Redesigning a minibinder against a bacterial nucleotidyltransferase domain-containing protein

Target sequence: MLTDDMKEELVGRIKSAERIDKIFLFGSEAAGTAGPGSDIDLLVVLDKMTMPSSFQERSANYLLISRAIRDIEKKHPIDLLVYTRPEFEKIKASGSLFVQRVLREGIELS

Starting binder sequence: SMKEMADLLEKKMKEELAESSEHREQVEFGLQAVDAFRAGELDDRELVGLIKQEEFVRIGIYPKVVAELQ

In silico complex, binder last:
């Protein structure tokens, strides 16, 4: 189970790495069904207005956040997704059922 | 092994490109992640994480690879 202290540490590390629009906790932790071995599922929306145009730009966004939380991830498996604001809006506009579930059932930590 | 995972991911992504252009950008991103992993630029976790960035939304290639390696 993810504690309030751990949630605060995750948010703090992520916000120290980059400007953040939103952080969503989703999956079993957000639903309250998580067991001891459950992954922590996070979706991070960066406060960037850039649509990445290269592999290097897109991968850099993910790697920046992933590396900032690596020490926590070693203790508690984290399933991390990282998007810029226009990337997230594009996925929402496409009708993604996954994103609709995150928005409906997820918990905004930021 | 992650080498086997990378090889199978590449195979499935190339198959997807041959069959459809619908997810071309996402599949090409995944292939570039595999190339970066093979070049030593990404560790195991980073490869999987980058693949998942595109897969959860549209394609489902990663779950198929995991199932096949079982």
């Amino acid at each position: 189970m993810l504690t309030d202290d751990m949630k605060e540490e995750l948010v703090g590390r992520i916000k120290s790495a980059e400007r953040i629009d939103k952080i969503f906790l989703f999956g079993s932790e957000a639903a309250g069904t998580a067991g001891p071995g459950s992954d922590i599922d996070l979706l991070v929306v960066l406060d960037k207005m850039t649509m990445p145009s290269s592999f290097q730009e897109r991968s850099a966004n993910y790697l920046l956040i992933s590396r900032a939380i690596r020490d926590i991830e070693k203790k508690h498996p984290i399933d991390l997704l990282v998007y810029t604001r226009p990337e997230f809006e594009k996925i929402k506009a496409s009708g993604s059922l996954f994103v609709q579930r995150v928005l409906r059932e997820g918990i905004e930590l930021s | 092994s992650m080498k086997e995972m990378a090889d199978l991911l590449e195979k499935k992504m190339k198959e997807e490109l041959a069959e459809s252009s619908e997810h071309r950008e996402q599949v090409e991103f995944g292939l570039q992640a595999v190339d970066a992993f093979r070049a030593g630029e990404l560790d195991d976790r980073e490869l999987v994480g980058l693949i998942k960035q595109e897969e959860f939304v549209r394609i489902g290639i990663y779950p198929k690879v995991v199932a096949e390696l079982q």

Nothing was measured in a laboratory: every structure and outcome here is a computed prediction.

1. The first candidate changed binder Gln53 to Met and Glu54 to Gln. Gln53, in the third helix, had packed against target Tyr62 and Leu81 and hydrogen-bonded to the Val82 backbone, while Glu54, in the following loop, formed a salt bridge with target Arg58. The predicted grip on the target was kept about as it was, and the starting design remained the incumbent. Met53 lost the Val82 bond but preserved the packing and a backbone hydrogen bond to target Tyr83, and Gln54 hydrogen-bonded to Arg58. Similar side-chain lengths probably made both changes tolerable.

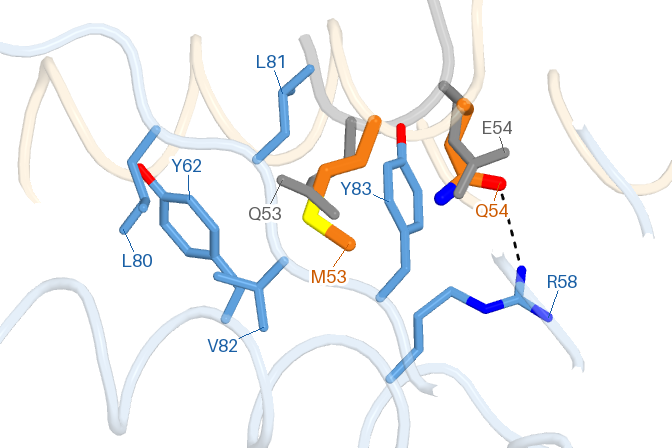
Binder Gln53 to Met and Glu54 to Gln near target Arg58, Tyr62, Leu81 and Val82, with old side chains gray, new ones orange and target residues blue. Dashes in these pictures mark polar contacts in a single prediction; the text goes by what most predictions agree on, which may be fewer bonds.

2. In the binder's third helix, Arg45 was changed to Asp and Gly49 to Val. Arg45 had lain near the like-charged target Arg70, and Gly49 had grazed Tyr62. Introducing the pair lowered the predicted affinity. Asp45 formed no salt bridge, and although Val49 packed against target Ser66, the binder shifted and its Gln53 lost the bonds to Val82 and Tyr83. Added bulk at position 49 may have displaced the helix.

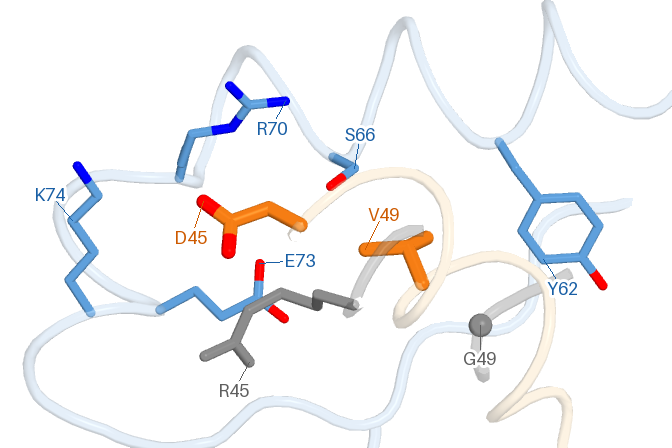
Binder Arg45 to Asp and Gly49 to Val near target Tyr62, Ser66 and Arg70.

3. Binder Glu46 was changed to Arg, Leu50 to Val and Val57 to Gly. Glu46 had lain against target Leu63 and paired with Arg67 and Arg70; Leu50 had touched Ser59 and Tyr62, and Val57 had touched Ile91. Carrying these changes, the binder was greatly impaired in predicted binding and could not be placed reliably. Setting an arginine opposite two others was a plausible cause, though the two shortened side chains may have contributed.

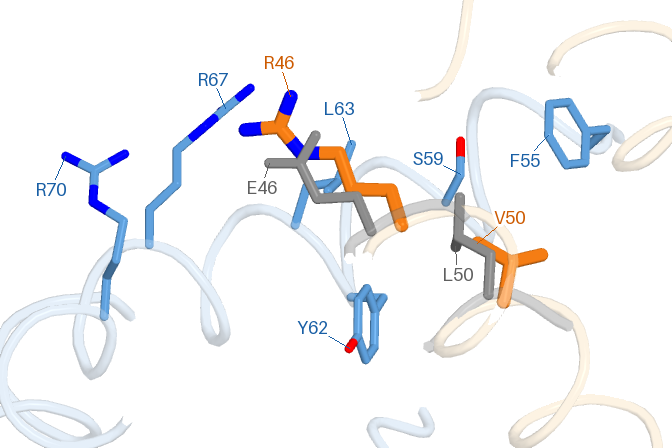
Binder Glu46 to Arg and Leu50 to Val near target Tyr62, Leu63, Arg67 and Arg70.

4. This candidate changed binder Leu42 to Gly and Lys52 to Met. Leu42, in a loop, had rested on target Leu63, and Lys52 had formed a salt bridge with Asp79. The variant was expected to bind far less avidly than the incumbent, and no dependable arrangement emerged. Removing a hydrophobic contact and a charge pair together probably cost too much.

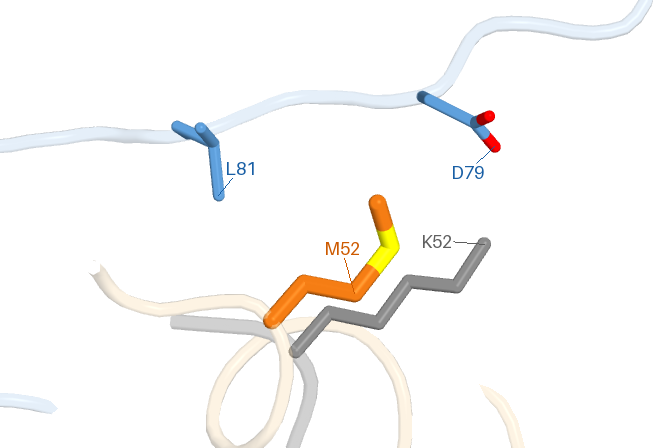
Binder Lys52 to Met near target Asp79 and Leu81.

5. Binder Arg45 was changed to Glu, Glu46 to Ala and Glu54 to Pro. Arg45 had sat near target Arg70, Glu46 had bridged to Arg67 and Arg70, and Glu54 to Arg58. The computed affinity came out far behind the incumbent's. Pro54 touched target Phe98, but all those salt bridges disappeared, as did the bonds from binder Gln53 to Val82 and Tyr83. Glu45 found no lasting partner, suggesting that an acid there could not stand in for Glu46.

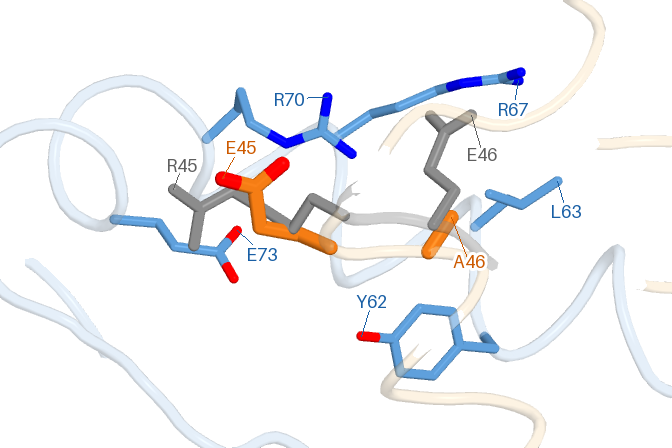
Binder Glu46 to Ala and Arg45 to Glu near target Leu63, Arg67 and Arg70.

6. Binder Glu46, the partner of target Arg67 and Arg70, was changed to Tyr, and Gln53, which bonded to the Val82 backbone, to Leu. With these changes, the binder appeared in the prediction to bind much less tightly, and its position was uncertain. Because Met53 had been tolerated without that hydrogen bond, the lost charge at position 46 was the stronger suspect, although leucine's branched shape may also have fitted poorly.

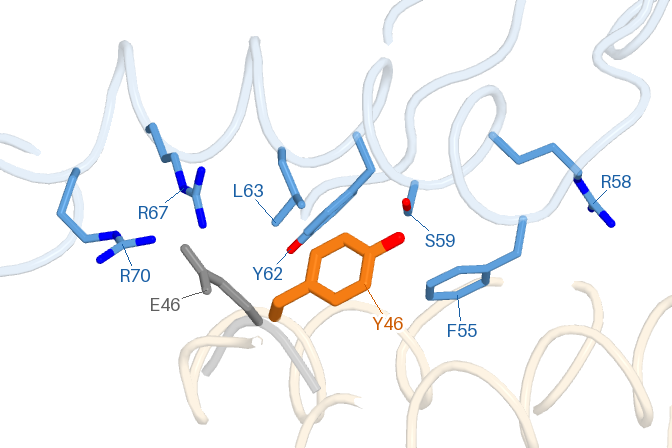
Binder Glu46 to Tyr, laid onto the earlier design's pose, near target Leu63, Arg67 and Arg70.

7. The binder was altered by changing Glu16 to His, Arg45 to Lys and Glu54 to Tyr. Glu16, in the first helix, had made no steady contact; Arg45 had been close to target Arg70, and Glu54 had paired with Arg58. The modelled grip tightened, and this candidate became the incumbent. His16 stayed clear of the target, Lys45 lightly touched target Tyr62 and Glu73, and Tyr54 packed against Arg58. Relief of repulsion near Arg70 or an aromatic ring against Arg58 could have helped, but neither was tested alone.

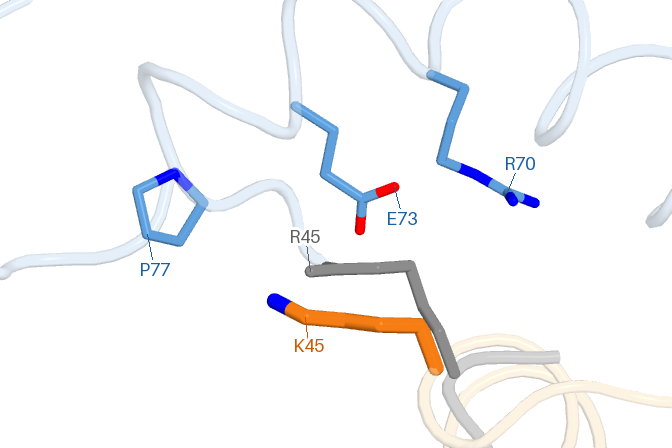
Binder Arg45 to Lys near target Arg70, Glu73 and Pro77.

8. Binder Ala33 was changed to Ile, Ala36 to Val and Glu55 to Asp. Both alanines, in the second helix, had packed against target Phe55, whereas binder Glu55 had no steady partner. Introducing these changes lowered the computed affinity. Ile33 and Val36 still met Phe55, and Asp55 stayed free. The contacts did not explain the loss, though β-branched residues generally suit helices less well than alanine.

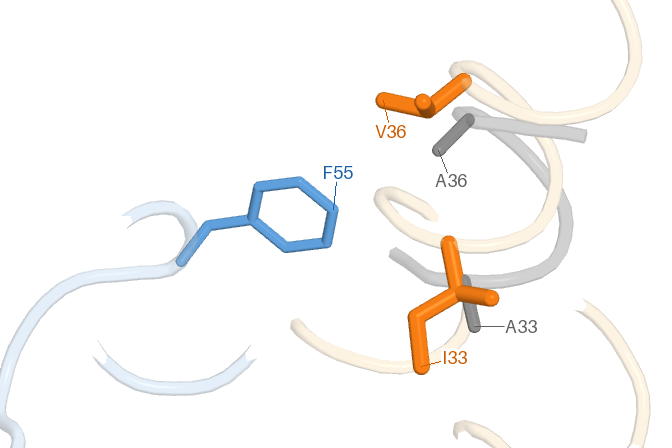
Binder Ala33 to Ile and Ala36 to Val beside target Phe55.

9. Binder Ala33 was changed to Gly, Asp43 to Ile and Leu50 to Val. They had contacted target Phe55, Arg70, and Ser59 with Tyr62, respectively. Carrying the changes, the binder was impaired in predicted binding. Gly33 scarcely reached Phe55, Ile43 gave up the salt bridge to Arg70, and Val50 exchanged Ser59 for Phe55. Thinner packing and the missing charge pair were both plausible costs.

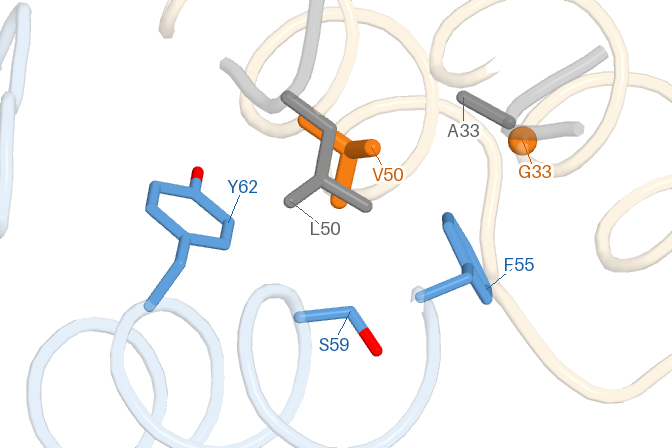
Binder Leu50 to Val and Ala33 to Gly near target Phe55, Ser59 and Tyr62.

10. Binder Gly49 was changed to Phe, Leu50 to Thr and Gln53 to Phe. All had faced target Tyr62, and in the incumbent Gln53 also bonded to the Leu80 and Val82 backbone. The variant was predicted to bind far less avidly, with no trustworthy placement. Two new rings may have overcrowded the surface around Tyr62.

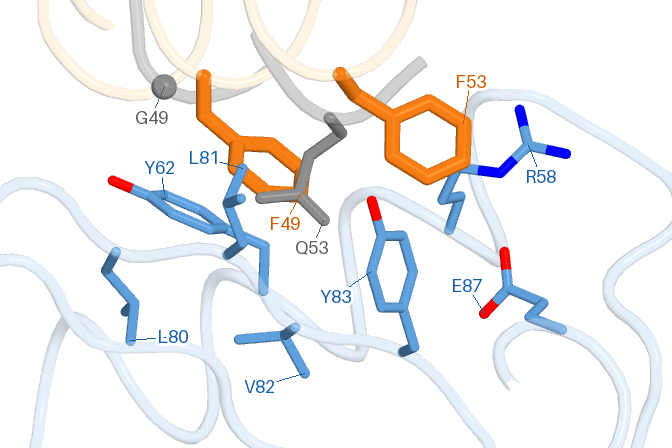
Binder Gln53 to Phe and Gly49 to Phe near target Tyr62, Leu80, Leu81 and Val82.

11. Binder Phe29, which had packed from the second helix against target Phe55 and Arg58, was changed to Gln, and Gly49, beside Tyr62, to Leu. The modelled affinity came out far behind. Gln29 only brushed those partners. Leu49 gained contact with Tyr62, but binder Lys52 lost target Asp79 and binder Gln53 lost its bond to Tyr83. Besides the missing ring, bulk at position 49 may again have disturbed the third helix.

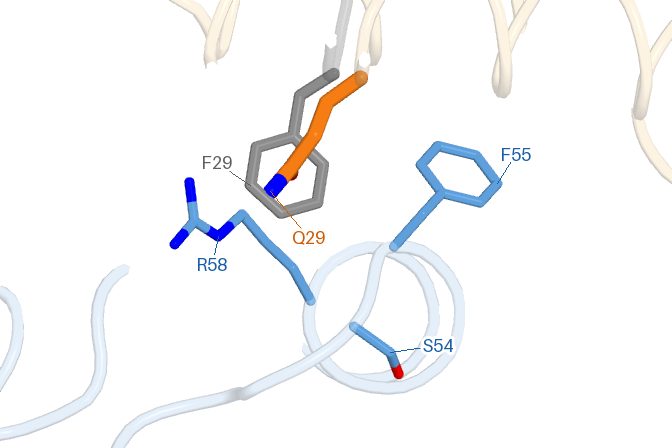
Binder Phe29 to Gln near target Ser54, Phe55 and Arg58.

12. Binder Glu25 was changed to Trp, Lys52 to Asp and Gln53 to Met. In the incumbent, Glu25 paired with target Arg58, Lys52 with Asp79, and Gln53 with the Leu80 and Val82 backbone. In the prediction, the binder appeared to hold less tightly. Trp25 lay against Arg58 and Met53 packed broadly, but the bonds to Leu80 and Val82 and both salt bridges were gone. Since Met53 had been tolerated earlier, the charge reversal opposite Asp79 was a likely contributor.

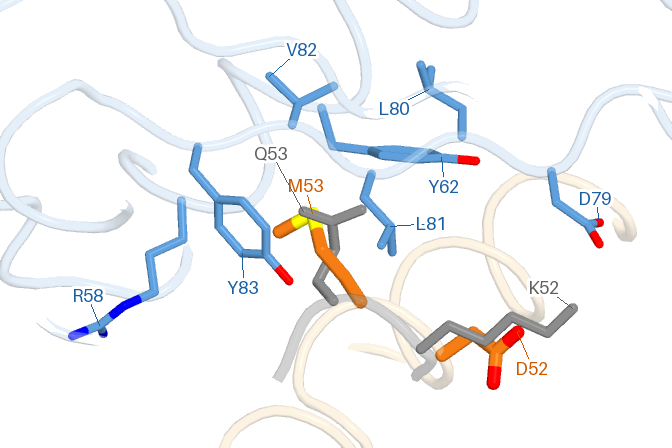
Binder Gln53 to Met and Lys52 to Asp near target Asp79, Leu81, Val82 and Tyr83.

13. The binder was altered by changing Glu46 to Trp and Gln53 to Val, the first a partner of target Arg67 and Arg70, the second of Tyr62 and the Leu80–Tyr83 strand. Its predicted grip was greatly loosened, and the complex could not be modelled with confidence. Tryptophan offered the arginines no countercharge, and valine was probably too short to replace glutamine.

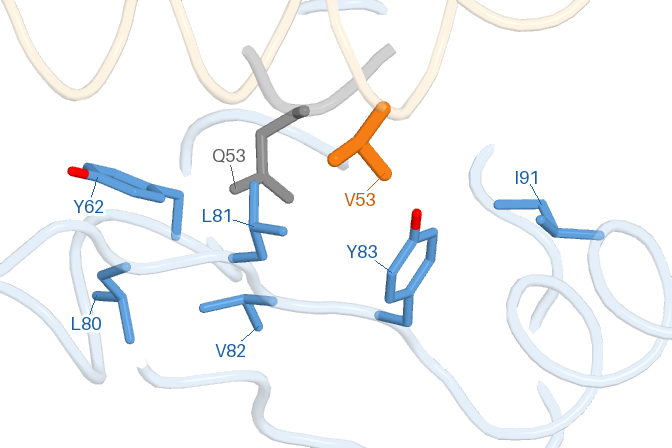
Binder Gln53 to Val near target Tyr62, Leu81, Val82 and Tyr83.

14. Binder Phe29, against target Phe55 and Arg58, was changed to Tyr, and Gln53, against Tyr62 and the strand, to Glu. Introducing the pair lowered the expected affinity. Tyr29 kept its packing and added a hydrogen bond to the target Ser54 backbone. Glu53 retained target Leu81 and Val82 but lost Tyr62, Leu80 and Tyr83. Unlike an amide, a carboxylate cannot donate a hydrogen bond, which may explain part of the decline.

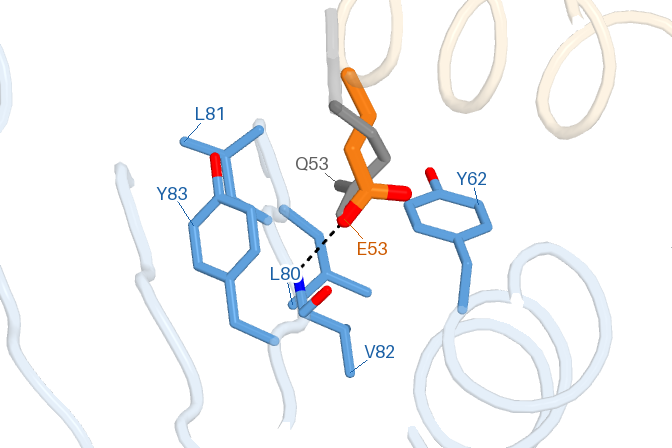
Binder Gln53 to Glu near target Tyr62, Leu80, Val82 and Tyr83.

15. Binder Ala36, against target Phe55, was changed to Leu, and Leu50, against Ser59 and Tyr62, to Ile. Carrying both, the binder was impaired in computed binding. Leu36 still touched Phe55, and Ile50 traded Ser59 for Leu63. The contacts gave no clear cause, though a larger residue at position 36 had again accompanied a loss.

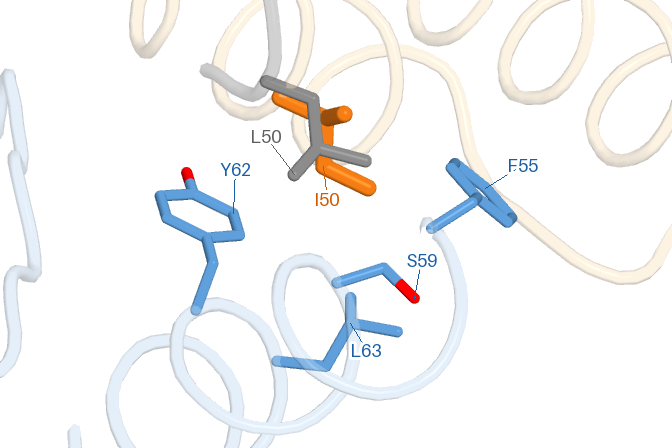
Binder Leu50 to Ile near target Ser59, Tyr62 and Leu63.

16. Binder Glu25, which paired with target Arg58, was changed to Lys, and Leu50, which lay on Ser59 and Tyr62, to Ser. The variant was predicted to bind more avidly and became the incumbent. Lys25 made no steady contact and Ser50 only skimmed target Phe55 and Tyr62, while the binder's own Arg58 gained packing against target Leu81. With two interactions given up, the contacts did not readily explain the gain.

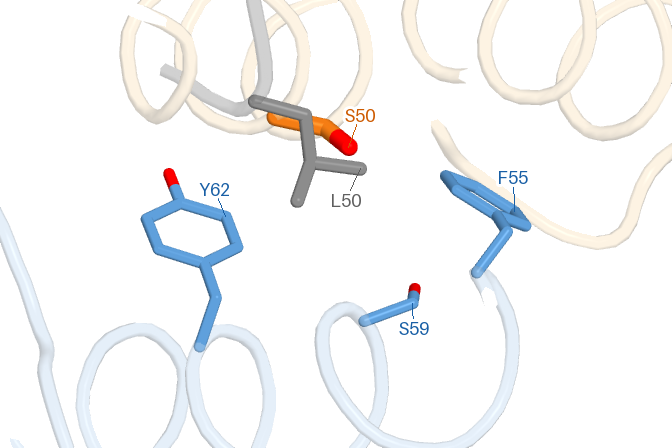
Binder Leu50 to Ser near target Phe55, Ser59 and Tyr62.

17. Binder Ser50, which had grazed target Phe55 and Tyr62, was changed back to Leu, and Gly60, which had no steady contact, to Glu. The predicted affinity came out ahead, making this candidate the incumbent. Leu50 again packed against target Ser59 and Tyr62, while Glu60 stayed off the interface. Restored packing may have helped, as may replacing a flexible glycine in the fourth helix.

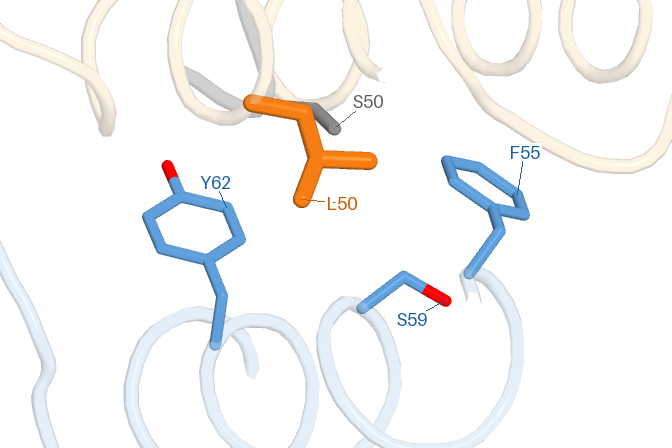
Binder Ser50 to Leu near target Phe55, Ser59 and Tyr62.

18. Binder Asp43 was changed to Glu and Lys45 to Arg. Asp43 had paired with target Arg70, and Lys45 by now formed a salt bridge with Glu73 and a hydrogen bond to the Ile78 backbone. The modelled binder appeared to hold less tightly. Glu43 kept its salt bridge, but Arg45 lost both polar interactions and approached Arg70. Binder Glu46 also lost its pairing with Arg70, and binder Lys52 with Asp79. Arginine probably fitted this charged network less well than lysine.

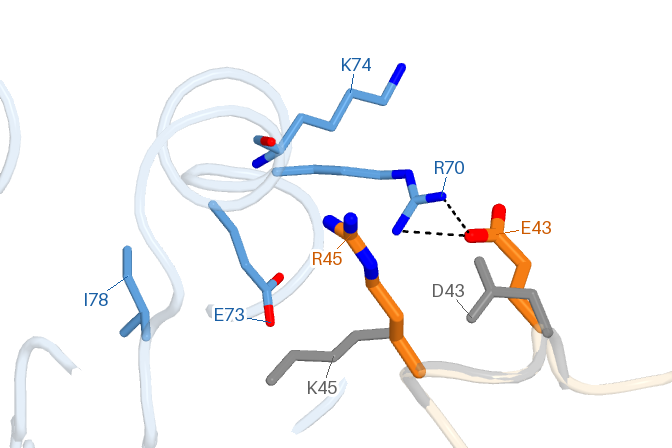
Binder Lys45 to Arg and Asp43 to Glu near target Arg70, Glu73 and Ile78.

The best design was candidate 17, predicted to bind far better than the start. It carried Glu16 to His, Glu25 to Lys, Arg45 to Lys, Glu54 to Tyr and Gly60 to Glu.

Final binder sequence: SMKEMADLLEKKMKEHLAESSEHRKQVEFGLQAVDAFRAGELDDKELVGLIKQYEFVRIEIYPKVVAELQ

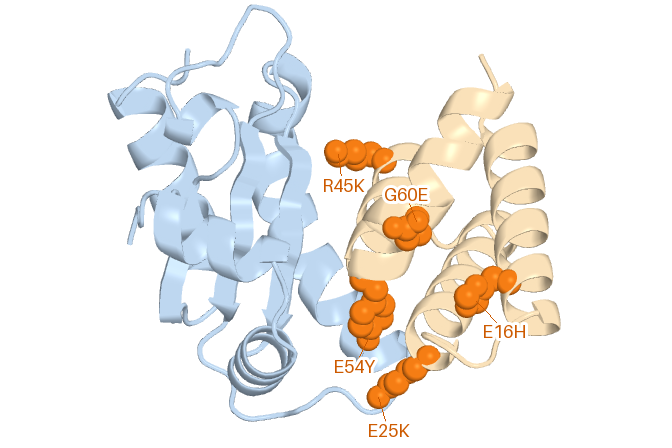
The final complex, with the target pale blue, the binder pale orange and side chains that differ from the start shown as orange spheres.

Although no change was tested alone, the predictions favored acids at binder positions 43 and 46, facing target Arg70 and, for Glu46, Arg67. Every candidate that replaced Glu46 fared far worse. They also favored binder Lys45 opposite target Glu73 and binder Lys52 opposite Asp79. Along the target's Leu80–Tyr83 strand, binder position 53 suited a long, neutral, unbranched side chain: glutamine supplied hydrogen bonds, and methionine was tolerated once. In the final model, binder Glu55 also bonded to target Ser96, and binder Arg58 packed against Leu81 and Phe98.

Around target Phe55, the predictions favored an aromatic ring at binder position 29, with Gln32 alongside and small alanines at 33 and 36. Binder Leu42 covered target Leu63 and binder Leu50 covered Ser59 and Tyr62, although serine at 50 also appeared in an improved candidate. Salt bridges to target Arg58 seemed dispensable. The predictions argued against bulk at binder position 49, larger residues at 36, branched or aromatic residues at 53, an acid at 52 and positive charge close to target Arg70.